User: What surface does this 72-residue minibinder cover on its target, a bacterial DinB-like domain-containing protein?

Target: MDRRQLLKRLEEAWEALKESYAGLSDAELLEPGVAGAWSVRDVIAHVTWWEEEALTHLPLILAGGRPPRYSVTYGGIDAFNARMTAQKKDLSLAEVMGQRDEVHRRLIAFIESAPGDQVSGETRFRRRLRLDTYGHYAKHARAIRNWREQSGRSSPRLRATRPGAASPRAPGH

Starting binder: DDDSDDDDPDATPAQRARRRYFVGREILQAIRSMKERNGPDALSPEEEENALRVALRSLPPAERDSQLALAQ

The predicted pose of the binder on its target:
Amino acid sequence: MDRRQLLKRLEEAWEALKESYAGLSDAELLEPGVAGAWSVRDVIAHVTWWEEEALTHLPLILAGGRPPRYSVTYGGIDAFNARMTAQKKDLSLAEVMGQRDEVHRRLIAFIESAPGDQVSGETRFRRRLRLDTYGHYAKHARAIRNWREQSGRSSPRLRATRPGAASPRAPGH
Amino acid sequence: DDDSDDDDPDATPAQRARRRYFVGREILQAIRSMKERNGPDALSPEEEENALRVALRSLPPAERDSQLALAQ
């Protein structure tokens, strides 16, 4: 998969994630229970945090480094996710949406500038990028759609499903 | 002709230089972010030295001192 195909796949998954919560009111975006105790707002902040994580670790991977292990540094990915959710808890919905757009724009610019052999090859860079981005967005898009259908929230495509039990694990870590 | 093994054959030398500059700056920012998040020892001395070397090679010589401060 070359850079253009990767960016297309990433953009499609990103837009599908945004579509999954399109049309929700501010109150609905703040409703807990979408993914465990998390609201849609919390999912948005969480996805943004993993894009920020990508922007920290991918440049170090390009330089031949290894990101810290989450088990060693934070007690595991679930503990890391809980810590990061708490750090974003006081952001307004507008701030969460603004960070969503700004961080994503920066990530796309980075992928556009990264060396082609890193982006297109079977590399640590590409595997990490998939886990932090398009492999991650689809999971949360599905969780939001399932919650809307199960709870009767407004949706362009109204299908009811059961709310997920859940660990809010970021991108299949 | 070569450390820009880029899949954009239409990129000009100036565009390639800007992309390398951007990547070098992102590496320096990543070092800073790791230190801010996890403390001054977040990277081993070897990891930090390797990352600085790669980043500084991506920067014009005139920019290296000012951009290195981003990793401090």

Reply: It covers a mostly helical face. The binder's first helix lies across a largely nonpolar patch formed by the target's T56, P59, L60 and F110, reaching S113 at one end and E53, H57 and Y74 at the other. Its second helix touches target A63, and an acidic loop pairs with target R3. All structures and outcomes here are computed predictions, not measurements.

User: In the first trial, binder R19 and V23, both resting on target S113, are replaced. Is R19L+V23R better, worse or a tie?

Reply: Far worse, by prediction. The variant has no reliable placement, so its contacts are unknown. Arginine may be too long or too charged for position 23, but either substitution could be responsible.

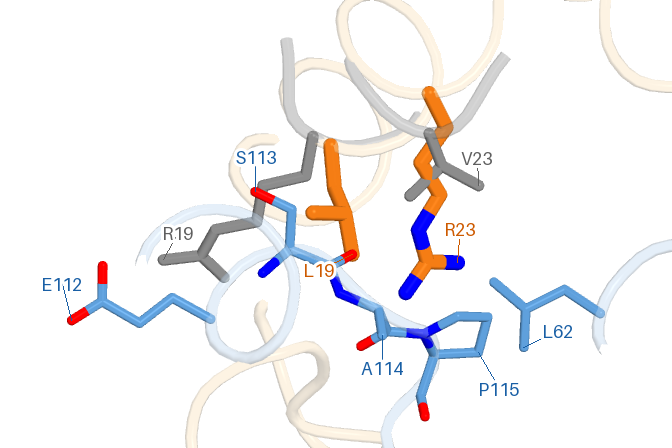
R19L+V23R is overlaid on the earlier pose, with old side chains gray, new ones orange and target residues, including L62 and S113, blue. Each close-up shows one of several predicted models, with close polar atoms joined by dashes; the discussion ignores those that don't recur across predictions.

User: Binder F22 touches target A109, F110 and S113, and binder I27 touches P59. With F22I+I27Y, does the binder hold on any differently?

Reply: Yes, its predicted hold weakens, so the starting design stays. No dependable pose emerges. Tyrosine might crowd target P59, though this pair cannot separate that from losing the ring at 22.

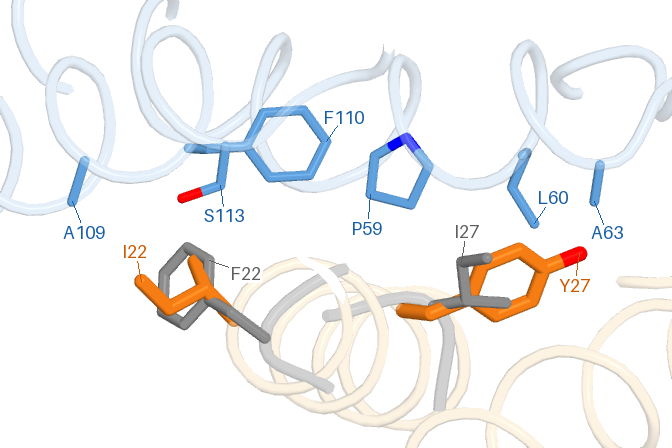
F22I+I27Y is shown with target P59, A109, F110 and S113.

User: Binder A30 sits against target T56, P59 and L60, while binder R37 forms a salt bridge with E53 and hydrogen bonds with H57 and Y74. Does A30Y+R37N improve recognition?

Reply: No, predicted recognition is far worse, and the binding geometry is uncertain. Tyrosine plausibly overfills a space suited to alanine, while asparagine lacks arginine's reach and charge.

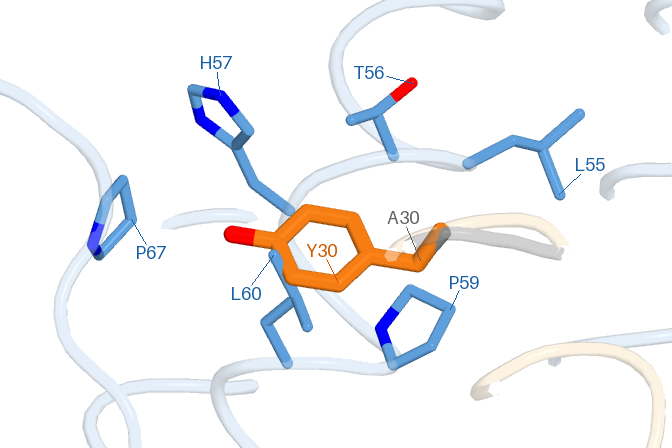
A30Y is overlaid on the earlier pose beside target T56, P59 and L60.

User: Imagine R19K+F22I, changing two binder residues that touch target S113, with F22 also meeting A109 and F110. How would affinity compare?

Reply: Predicted affinity is much higher, making this the best design so far. Both new residues touch S113, and binder E26 gains packing against target R106. Yet I22 loses A109 and F110, and K19 lies near the like-charged target R3, so the contacts do not readily explain the gain. Since F22I is tolerated here, I27Y becomes the likelier culprit in the earlier pair.

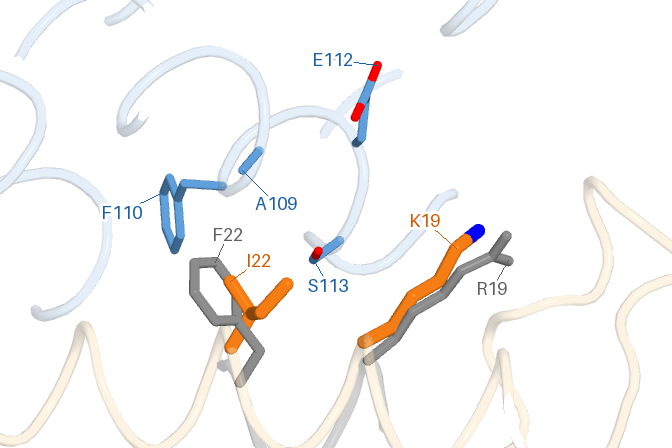
R19K+F22I is shown with target A109, F110, E112 and S113.

User: Binder V23 leans on target S113, and binder S33 only grazes T56. Is V23H+S33T better, worse or a tie?

Reply: Far worse in the prediction. T33 settles against target T56, but H23 meets L62 instead of S113, and binder M34 loses T56, despite new contacts elsewhere. Both trials enlarging residue 23 fare badly, suggesting limited room, although neither isolates it.

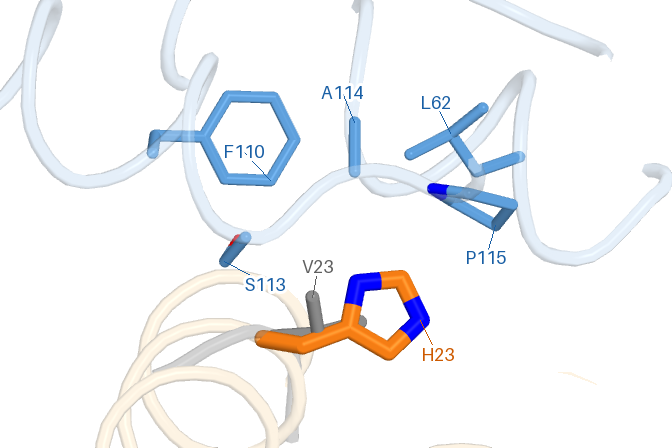
V23H is shown with target L62, F110 and S113.

User: Binder I27 contacts target P59, and binder N38 hydrogen-bonds to Y74. Does swapping in I27V+N38Y change the hold?

Reply: Not really. The predicted hold is about the same, and the pair is not kept. V27 still meets target P59, while Y38 lies against H57, P68 and Y74 and hydrogen-bonds to E53 and H57. These added contacts may be offset by the smaller residue at 27 or the cost of burying a hydroxyl.

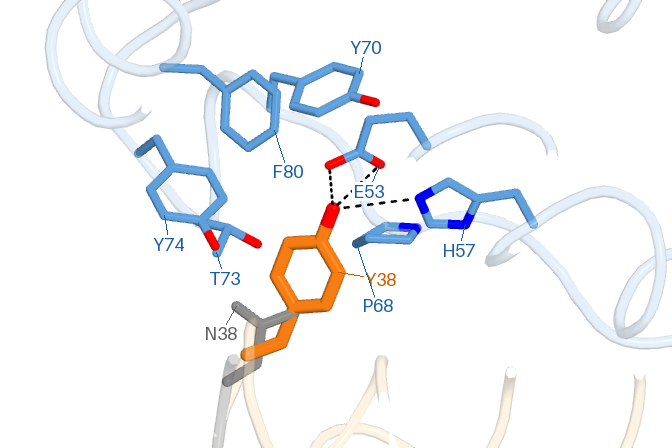
N38Y is shown with target E53, H57, P68 and Y74.

User: Binder Q29 just brushes target R106. Does Q29L improve recognition?

Reply: Yes, predicted recognition improves, and the substitution is carried forward. L29 hardly reaches R106 either, but binder S33 now packs against and hydrogen-bonds to target T56, and binder R37 shifts its packing from Y74 to W49. The benefit may be indirect, perhaps through leucine's preference for a helix.

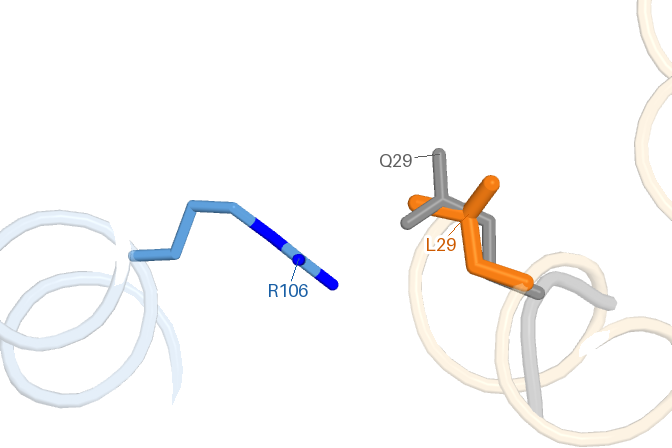
Q29L is shown beside target R106.

User: Binder I22 touches target S113, while binder E26 lies on P59 and F110 and forms a salt bridge with R106. How would affinity compare with I22L+E26W?

Reply: It is predicted to be lower than for the best design so far. L22 keeps target S113, and W26 spreads over L55, P59, R106, A109 and F110 and hydrogen-bonds to S113. However, the salt bridge disappears and binder V23 loses S113. The wider packing may not repay those losses, or L22 may carry its own cost.

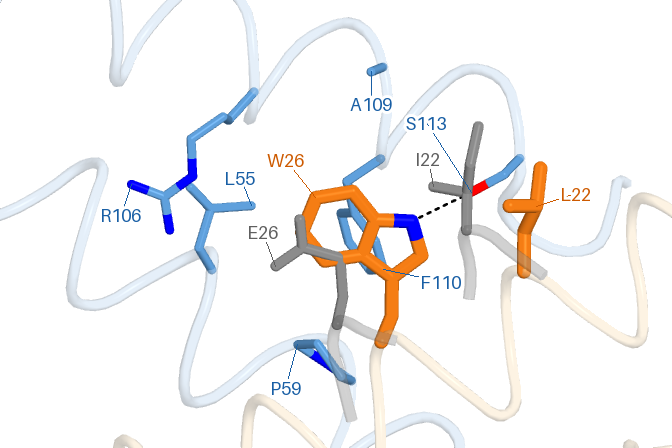
I22L+E26W is shown with target P59, R106, F110 and S113.

User: Binder R37 rests on target W49 and pairs with E53, and V54, in the binder's second helix, touches A63. Is R37V+V54L better, worse or a tie?

Reply: A predicted tie, so neither is kept. V37 makes a backbone hydrogen bond to target R83, and L54 reaches L62 as well as A63. Either the lost salt bridge contributes little, or the new contacts compensate for it.

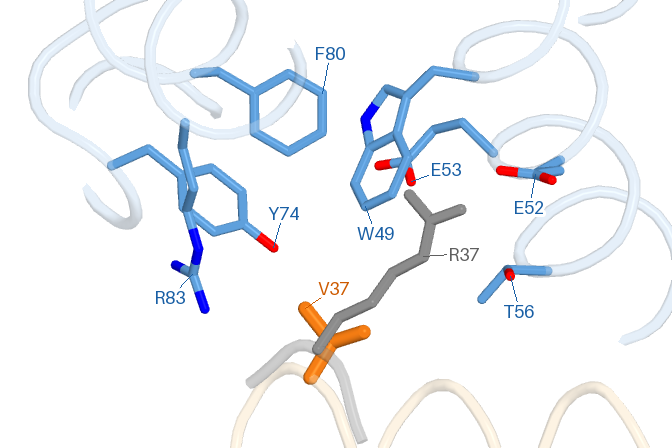
R37V is shown with target W49, E53 and R83.

User: Binder K19 and I22 both contact target S113, with K19 also near R3. Does K19G+I22L alter the hold?

Reply: Yes, the modelled hold loosens. G19 scarcely reaches target S113, L22 moves onto A109 and F110, and binder R37 loses W49. Glycine removes a side chain and may destabilize the helix, but I22L now appears in two unfavorable pairs and could share the blame.

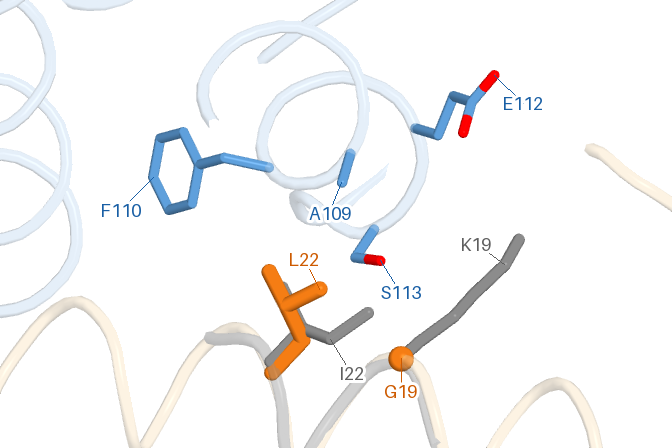
K19G+I22L is shown with target A109, F110 and S113.

User: Binder M34 lies against target T56, L60 and P68, and binder N38 hydrogen-bonds to Y74. Does M34V+N38F improve recognition?

Reply: Yes, it improves in the prediction, giving a new best design so far. V34 keeps methionine's partners, while F38 nestles among target H57, P68, Y70, T73 and Y74. Binder K19 adds a hydrogen bond to the backbone of target E112, and binder R37 gains contacts with E52 and Y74. The aromatic-rich site plausibly suits a nonpolar ring. Tyrosine only ties there, so its hydroxyl or the accompanying substitutions may account for the difference.

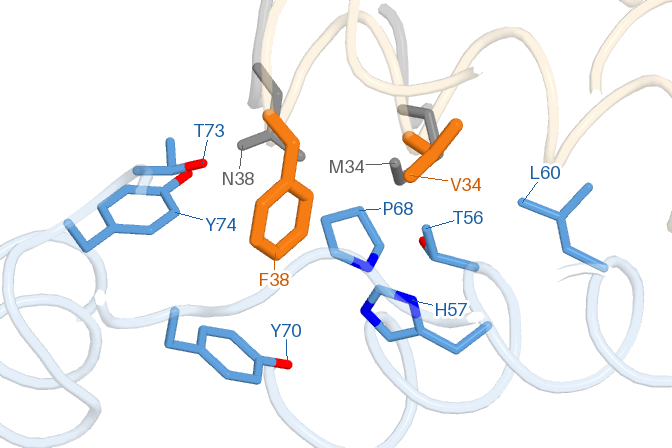
M34V+N38F is shown with target H57, L60, P68, Y70 and Y74.

User: Binder S33 hydrogen-bonds to target T56, while binder R37 pairs with E52 and E53 and contacts W49 and Y74. What affinity would a version with S33L+R37Y have?

Reply: A far lower predicted affinity, with no trustworthy pose to inspect. Leucine cannot make serine's side-chain hydrogen bond, and tyrosine cannot form salt bridges. Because the pair containing R37V ties, added bulk or the change at 33 seems a likelier cause than lost charge alone.

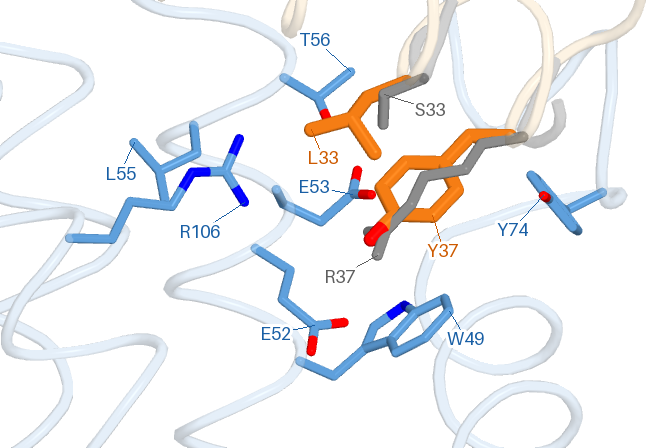
S33L+R37Y is overlaid on the earlier pose near target W49, E52, E53 and T56.

User: Binder K19 touches target S113, bonds to the backbone of E112 and sits near R3. Is K19R alone better, worse or a tie?

Reply: A tie, as modelled, so lysine stays. R19 keeps S113 but loses both the hydrogen bond and the close approach to R3. Either long, basic residue seems acceptable, which hints that F22I drives the gain from R19K+F22I, although the surrounding sequence now differs.

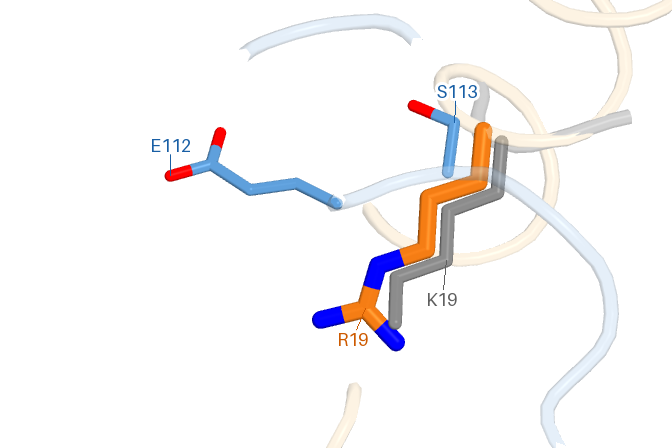
K19R is shown with target E112 and S113.

User: Binder L29 skims target R106, and A51, in the binder's second helix, skims L60 and A63. Does L29M+A51P change the hold?

Reply: Yes, the binder is predicted to hold on far less well. Both new residues pack more closely against those partners, but binder K19 loses its bond to target E112, V34 loses L60, and F38 loses H57. Proline may distort the second helix and unsettle the first, though methionine's role is not isolated.

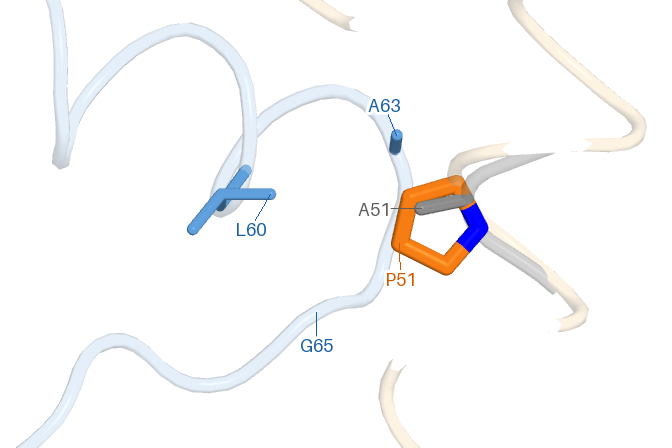
A51P is shown with target L60, A63 and G65.

User: Binder F38 sits among target H57, P68, Y70, T73 and Y74, while binder A51 hardly meets L60 and A63. Does F38N+A51L improve recognition?

Reply: No, predicted recognition worsens. N38 retains only target T73 and a hydrogen bond to Y74. L51 presses on L60 and A63, while binder V34 loses T56 and L60. This fits a useful role for the ring at 38, though leucine might also displace the first helix.

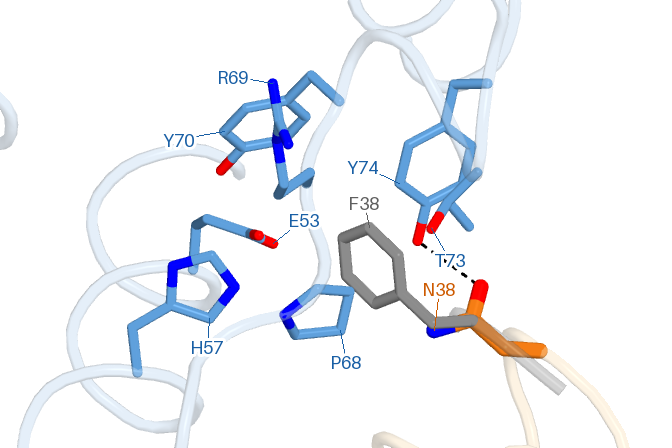
F38N is shown with target H57, P68, Y70, T73 and Y74.

User: D5, in the binder's loop, grazes target R3, and binder E26 lies against P59, F110 and its salt-bridge partner R106. How would affinity compare with D5E+E26D?

Reply: It is expected to be lower. E5 touches target P115 and makes a backbone hydrogen bond with G116. D26 keeps the salt bridge and F110 but no longer packs against P59 or R106, and binder K19 loses its bond to E112. Both charges are preserved, so length at 26 probably matters, although D5E may contribute.

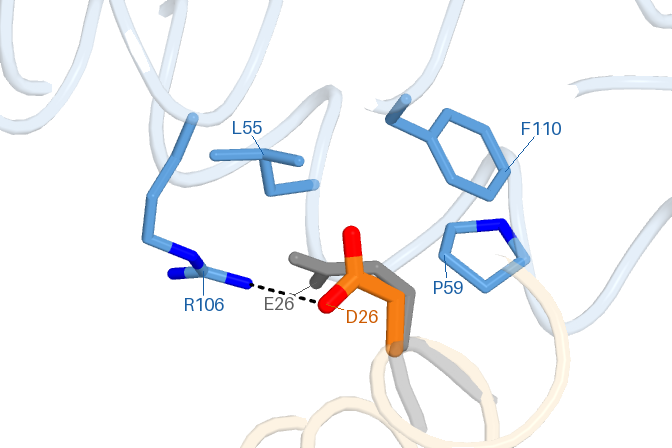
E26D is shown with target L55, P59, R106 and F110.

User: Which design comes out best overall?

Reply: The one carrying R19K+F22I+Q29L+M34V+N38F. It is predicted to bind far better than the start, with a confidently modelled interface.

Its sequence: DDDSDDDDPDATPAQRARKRYIVGREILLAIRSVKERFGPDALSPEEEENALRVALRSLPPAERDSQLALAQ

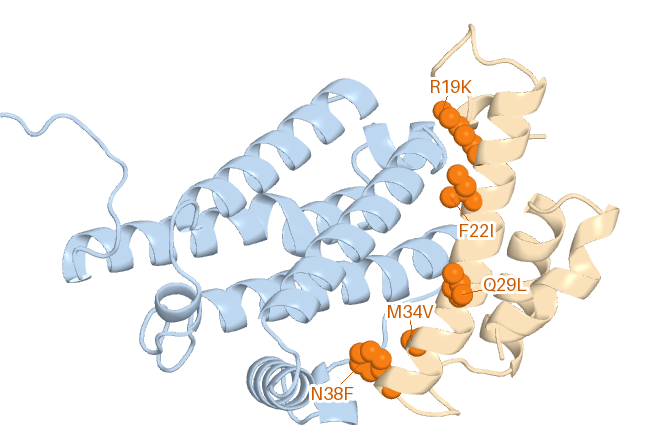
The whole final complex shows the target in pale blue and the binder in pale orange, with side chains that differ from the start as orange spheres.

User: What does this target want from a binder?

Reply: The predictions favor an interface carried by the binder's first helix, with compact side chains along most of it: I22 and V23 against target S113, I27 against P59, and A30 and V34 over T56 and L60. At the end, binder F38 supplies a nonpolar ring for the site around target P68, Y70 and Y74. Leucine at binder position 29 helps despite little direct contact.

The favored polar residues are a glutamate at 26 that both packs and pairs with target R106, a small hydrogen-bonding residue at 33 for T56, and lysine or arginine at 19. Binder R37 complements target E52 and E53, but may be replaceable.

The predictions disfavor variants with more bulk at 23, 27, 30 or 33, leucine at 22, tryptophan or aspartate at 26, glycine at 19, or proline or leucine at 51. These warnings come from paired substitutions, so individual blame is uncertain, but extra contacts alone do not ensure a better predicted fit.